Tuning a nanobody against a ubiquitin-like domain

A phenylalanine sits in a loop of the target, a ubiquitin-like domain-containing protein from Saliceae, at a site that also includes helical leucines and a polar loop bearing a histidine. The binder is a nanobody, and each round tries one or more mutations on the current lead, the best design so far. All structures and binding changes described here are predictions from a computational model rather than experimental observations.

Target sequence: MQVKISFNDKELEVEVEENATVLGLKQRLHDKFSLQPLAQELEFDGFILQNHGKTLRSYHIGNNAKIVLRELFGISIHVVKQDKDGEPPHNFKIGRNIKKNKINSP

Starting nanobody: QVQLQESGGGLVQPGGSLRLSCIASGRTLDTFDTGWFRQVPGKERTFVSGIFYDGDTAYYVNSVKGRFTISRDRAKNTVYLQMNSLKPEDTAVYYCAAVNLLLGEAYWGQGTQVTVSS

Predicted structure:
Amino acid sequence: MQVKISFNDKELEVEVEENATVLGLKQRLHDKFSLQPLAQELEFDGFILQNHGKTLRSYHIGNNAKIVLRELFGISIHVVKQDKDGEPPHNFKIGRNIKKNKINSP
Amino acid sequence: QVQLQESGGGLVQPGGSLRLSCIASGRTLDTFDTGWFRQVPGKERTFVSGIFYDGDTAYYVNSVKGRFTISRDRAKNTVYLQMNSLKPEDTAVYYCAAVNLLLGEAYWGQGTQVTVSS
């Protein structure tokens, strides 16, 4: 089946197997965008695809479904501050809007 | 709410081995995807390996496949990266990362230096 991936103001069709898992889709998108699965956020119909072992069908994703892809490491990453003397935090916070389909070009 | 602390870095000769550990505190990593990134000075962090919460499926970049093994010990709330057959191009600061997509949370460790001298 084909799914429509929204990324960086572009819409691309991606072929996947009918029984593809969320991880399978993320691996396919890695081949297309050079974006590692850990760095991918996928959203369908306002719902985040968090369970990588589940099939796209279990999320009610069918042929021509529109899925939003976001790249996580172009945005702030949360680090809970450790209260340590003399060491500033070296990490960033993630801010995201689950209903927002913003994707920056890689 | 989650603190990540890497350890196990150091100086090693080409062909040597190191085992990196990433210990989490504050909350369990049971619902987090976790992984390792590395950074050479002046360049962006690049992905090395990840392990997903829901099936413990491991994922590797091609340049480390067969040499590196990611694993998790849920009882110790710890993620490991076993690095074998190390090469000079593996020299970097290695960062542990944890992502909970449902909660919209992501965390980095402070990094551990790995140096492979030729």

Residues are numbered sequentially along each chain, not by an antibody scheme. The model cannot place the starting nanobody on the target with confidence.

Round 1. What does G104N, in the binder's CDR3 loop, do?

Prediction: Computed binding goes down. Asparagine adds a polar side chain and restricts a backbone that glycine leaves flexible, but neither version docks reliably, so contacts cannot explain the loss. The starting design remains the current lead.

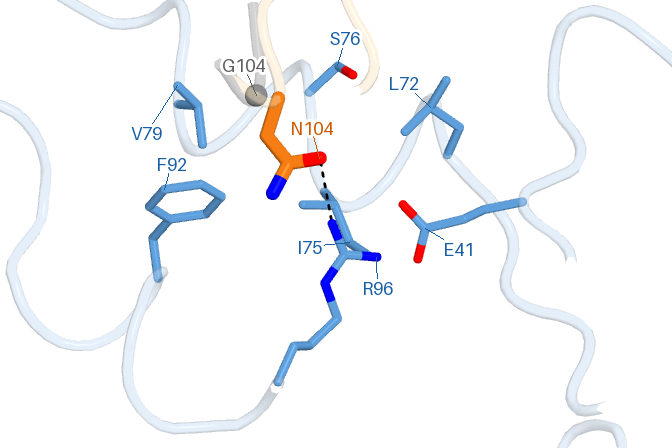
G104N with target residues including Glu41, Leu72 and Arg96, the old side chain in gray, the new one in orange and the target's residues in blue. These views use one predicted model apiece and draw its polar contacts as dashes; only those that persist from model to model count as bonds in the text.

Round 2. How does Y53N/Y59W in CDR2 fare?

Prediction: The pair underperforms in silico and is dropped. One tyrosine becomes a small amide and the other a larger ring. With no dependable pose before or after, the cause stays open.

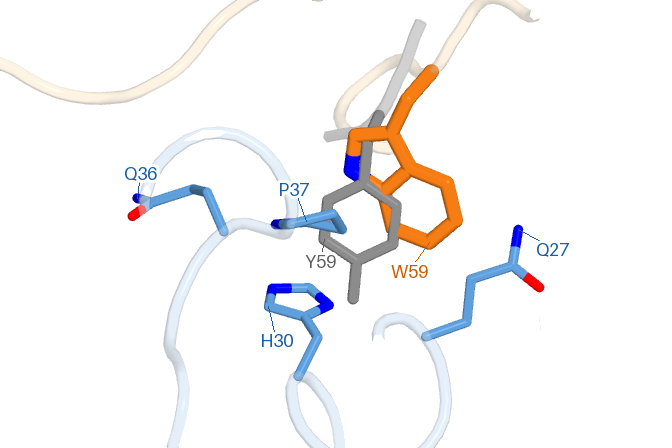
Y59W with target Gln27, His30, Gln36 and Pro37.

Round 3. What follows from Y59N/Y107D?

Prediction: This variant is less likely to bind, by the model. Aromatic rings in CDR2 and CDR3 give way to short polar groups, but placement is still too uncertain to show why that matters. The starting design stays.

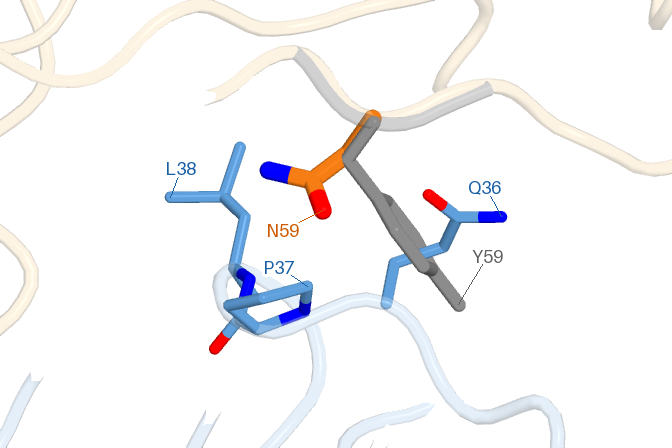
Y59N with target Gln36, Pro37 and Leu38.

Round 4. What is the effect of A106Q in CDR3?

Prediction: It is a predicted gain, and a credible pose appears. Binder Gln106 lies against target Phe73 and hydrogen bonds to that residue's backbone. Glutamine has the reach and the amide that alanine lacks, so it plausibly anchors CDR3 to this loop. A106Q is carried forward.

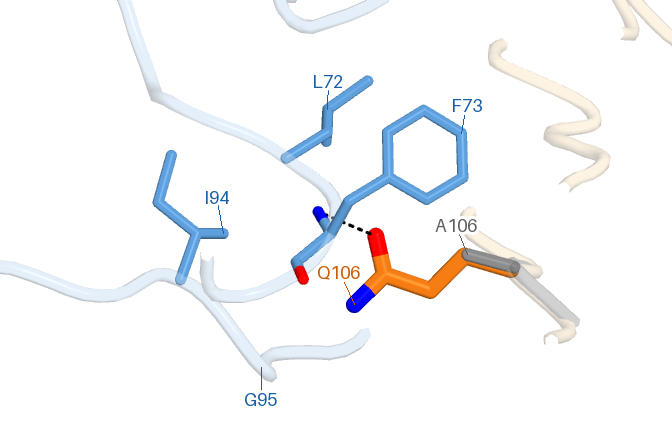
A106Q with target Leu72, Phe73, Ile94 and Gly95.

Round 5. How does the current lead respond to T34F/G50V?

Prediction: Computed binding falls sharply, and the pair is discarded. Binder Thr34 in CDR1 and Gly50 in CDR2 each graze target Leu38, whereas the variant has no reliable placement. Both replacements are larger and may crowd the interface or the nanobody's own fold. A light contact need not mean there is room to fill.

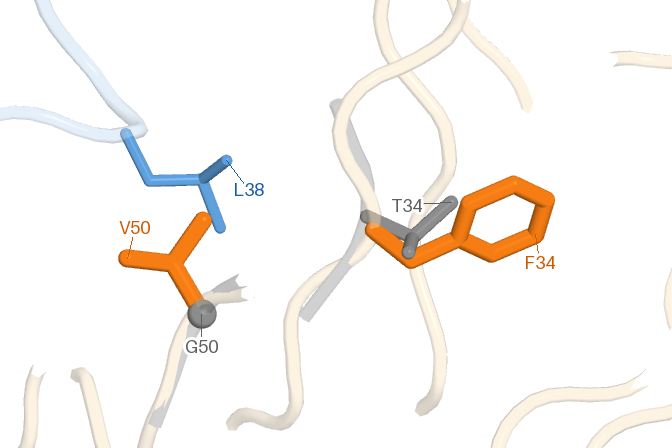
T34F/G50V with target Leu38.

Round 6. What happens with Y59R/V99I?

Prediction: The result is a large predicted loss. In the current lead, binder Tyr59 hydrogen bonds to target His30 and Gln36 and rests on Pro37, while binder Val99 in CDR3 meets target Leu72 and Phe73. The variant no longer docks convincingly. Arginine may be a poor substitute for a ring against proline, or isoleucine may overfill a snug spot. Neither is kept.

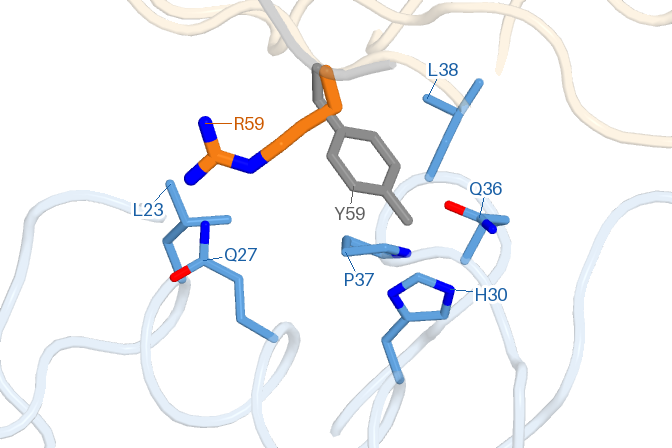
Y59R with target residues including Gln27, His30, Gln36 and Pro37.

Round 7. Where does A98G/G104Y take CDR3?

Prediction: By the model, the variant is far less likely to bind. Binder Ala98 lightly brushes target Phe73, and binder Gly104 skims target Arg96 and Ile98; after mutation the pose is uncertain. Adding a glycine at one position and removing one at another could reshape the loop. The current lead stands.

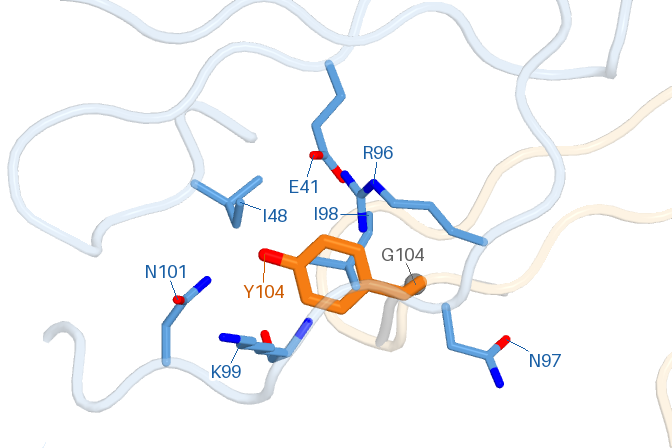
G104Y with target residues including Glu41, Ile48, Arg96 and Ile98.

Round 8. What comes of G55V/L102A?

Prediction: The pair outperforms the current lead in silico and is carried forward. In CDR2, Gly55 has no consistent contact, but Val55 sits against target His52. In CDR3, Leu102 presses on target Gln50, which Ala102 hardly reaches. The pose shifts, bringing binder Thr57 against target Leu23. Covering the histidine ring may help, as may trimming a greasy side chain beside polar Gln50, but this round cannot separate the two.

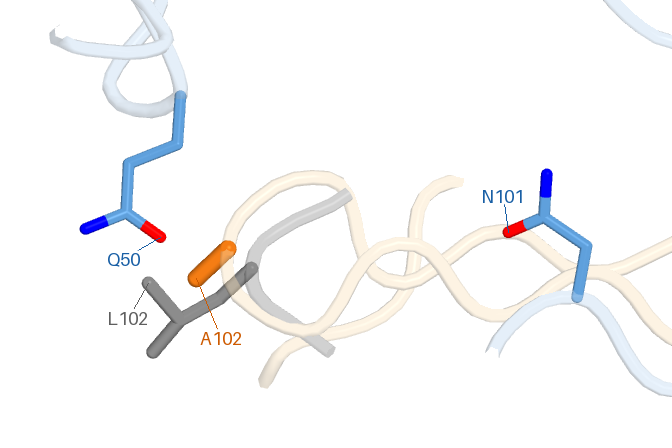
L102A with target Gln50 and Asn101.

Round 9. How does L101I in CDR3 fare?

Prediction: It is predicted to be harmful. Binder Leu101 contacts target Glu41 and Gln50, while Ile101 meets Ile48 in a shifted pose. Binder Asp33 gains contact with target Leu38, and binder Tyr53 bonds to the Gln50 backbone. However, binder Asp54 loses its bond to the target Gly53 backbone, and binder Ala97 and Val99 leave target Phe73 and Leu72, respectively. Branching closer to the backbone seems to change how the whole nanobody sits. Leu101 stays.

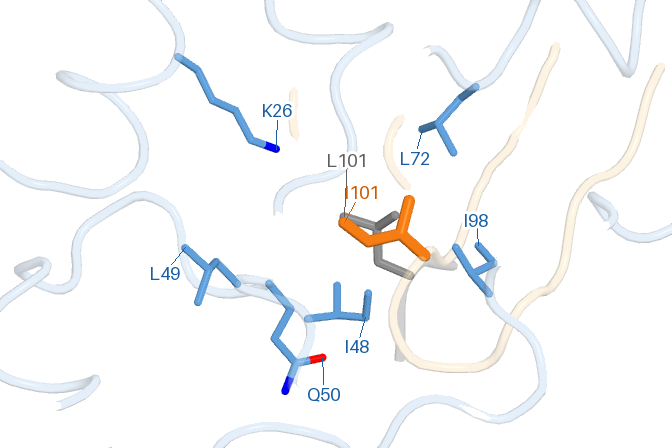
L101I with target residues including Ile48, Leu49, Gln50 and Leu72.

Round 10. What does L101W/A102S do?

Prediction: Computed binding goes down steeply. The current lead has Leu101 against target Glu41 and Gln50, with Ala102 just reaching Gln50, but the variant cannot be placed reliably. Tryptophan's bulk is a reasonable suspect, although serine may contribute. Both are dropped.

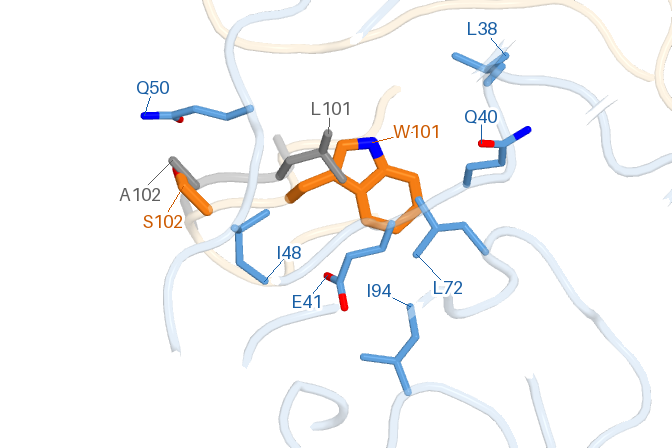
L101W/A102S with target residues including Glu41, Ile48 and Gln50.

Round 11. What is the effect of E105G in CDR3?

Prediction: It is predicted to be harmless, with no clear gain. Neither glutamate nor glycine here keeps contact with the target, so the charge appears dispensable. The pose shifts, adding hydrogen bonds from binder Tyr53 to the target Gln50 backbone and from the binder Ala102 backbone to Gln50, without evident benefit. The current lead keeps Glu105.

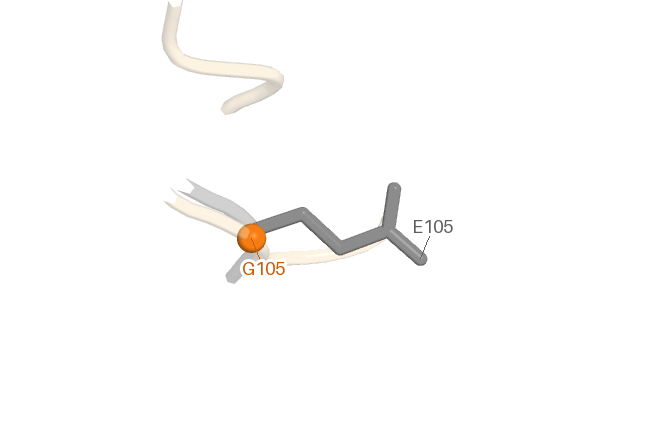
E105G, with no target residue near enough to be drawn.

Round 12. What follows from D54E in CDR2?

Prediction: The variant underperforms in silico. Binder Asp54 nestles against target Asn51 and His52, hydrogen bonding to the His52 side chain and the backbones of His52 and Gly53. Glu54 retains only the Asn51 contact, and binder Val99 also loses target Leu72. Because the charge is unchanged, length is the likely problem: an extra methylene moves the carboxylate away from its partners. Asp54 stays.

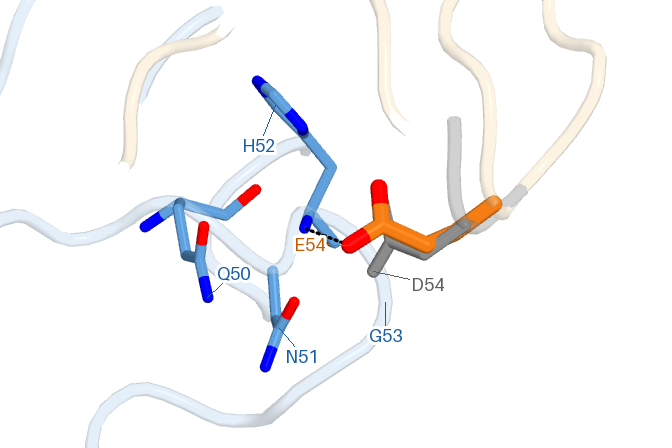
D54E with target Gln50, Asn51, His52 and Gly53.

Round 13. How does the current lead respond to T34V/D56P?

Prediction: Computed binding goes up, and both mutations are kept. Binder position 34 only grazes target Leu38 before and after, and position 56 in CDR2 has no lasting contact either way. The pose shifts, and binder Tyr53 gains a hydrogen bond to the target Gln50 backbone, though that bond also appears in rounds 9 and 11 without a gain. The contacts therefore explain little. Proline may stiffen CDR2, or valine may suit the nanobody's interior better than threonine.

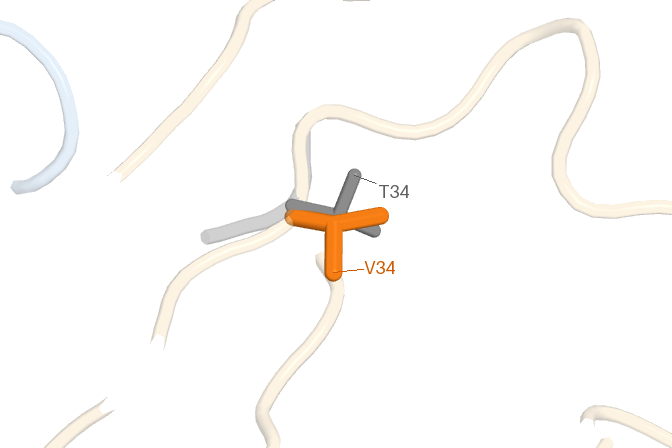
T34V, with no target residue near enough to be drawn.

Round 14. What happens with A102V?

Prediction: This is a predicted loss. Binder Val102 makes fuller contact with target Gln50 than alanine does, and the pose moves. Together with round 8, this suggests that nonpolar bulk beside that glutamine is unwelcome, even though it adds contact. Ala102 stays.

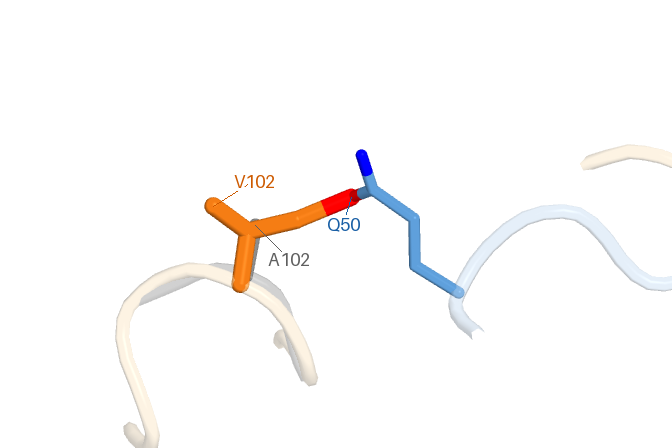
A102V with target Gln50.

Round 15. What comes of Y53F?

Prediction: Computed binding is about unchanged. Binder Tyr53 hydrogen bonds to target Asn51 and the Gln50 backbone and leans on His52. Phe53, lacking the hydroxyl, simply lies against Gln50. Those bonds apparently add little, perhaps because water satisfies the same groups, or else the new ring contact compensates. The current lead keeps Tyr53.

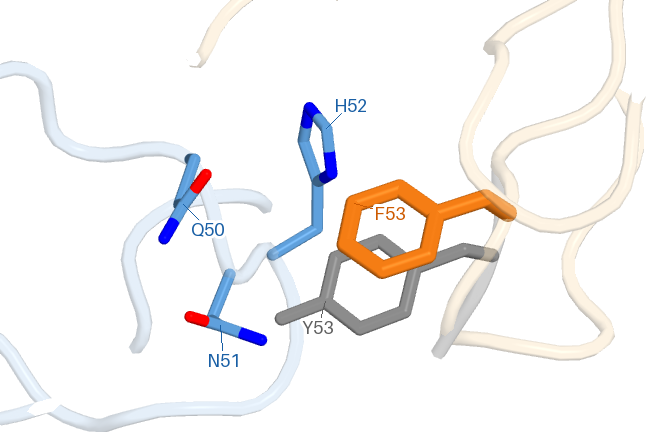
Y53F with target Gln50, Asn51 and His52.

Round 16. Where does Y53T/V55T take CDR2?

Prediction: The pair is predicted to be very harmful and is discarded. Binder Thr53 loses the tyrosine's hold on target Gln50, Asn51 and His52. Binder Thr55 only skims target Leu23 and His52, where valine sits firmly on the histidine. Binder Trp108 gains contact with target Ile75, but that does not compensate. Uncovering the histidine's loop probably drives the loss, though each mutation's share is unknown.

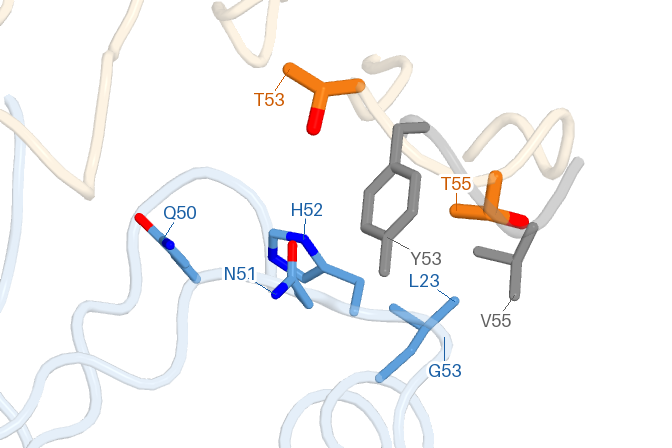
Y53T/V55T with target Leu23, Gln50, Asn51, His52 and Gly53.

Round 17. How does V55L/Q106L fare?

Prediction: It underperforms in silico by a wide margin. Binder Leu55 keeps target His52 and adds Leu23. Binder Leu106 still touches target Phe73 and forms a backbone-to-backbone bond with target Lys102, but glutamine's bond to the Phe73 backbone is gone. In the shifted pose, binder Asp33 meets target Leu38, and binder Tyr53 loses its bond to the Gln50 backbone. Round 4 makes the missing amide a likely cause, although Leu55 may share the blame. Neither is kept.

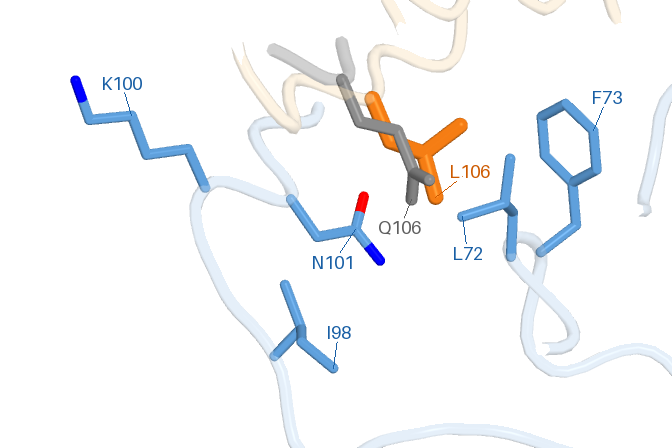
Q106L with target Leu72, Phe73, Ile98, Lys100 and Asn101.

The best design overall comes from round 13 and carries T34V/G55V/D56P/L102A/A106Q. By the model it is far more likely to bind than the start, and its predicted interface is moderately confident.

Final nanobody: QVQLQESGGGLVQPGGSLRLSCIASGRTLDTFDVGWFRQVPGKERTFVSGIFYDVPTAYYVNSVKGRFTISRDRAKNTVYLQMNSLKPEDTAVYYCAAVNLALGEQYWGQGTQVTVSS

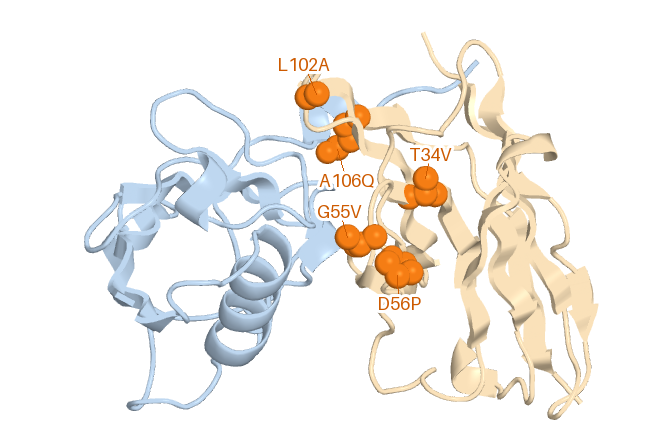
The whole final complex, with the target in pale blue, the binder in pale orange and the side chains that differ from the start as orange spheres.

The predictions favor a binder that surrounds target Phe73 with nonpolar side chains and offers its backbone a polar partner. Binder Ala97 and Val99, with framework Phe37 and Trp108, provide the cover, and Gln106 provides the hydrogen bond. Over target Leu23, Pro37 and Leu38, the modelled interface is largely aromatic, using binder Phe37, Phe47, Phe52 and Tyr59 with help from Thr57. Tyr59 also bonds to target Gln27.

At the target loop around His52, the predictions favor a short aspartate at binder position 54 and accept either tyrosine or phenylalanine at 53. Beside target Gln50, they favor leucine at binder position 101 and a small alanine at 102. Binder Val34, Val55 and Pro56 belong to the favored combination, although none is tested alone.

The predictions argue against lengthening binder Asp54, changing the branching of Leu101, enlarging Ala102 or replacing Gly104. On the less direct evidence of paired mutations, they also disfavor bulk at binder positions 34 and 50, replacing Tyr59, removing the ring at 53 and giving up the amide at 106.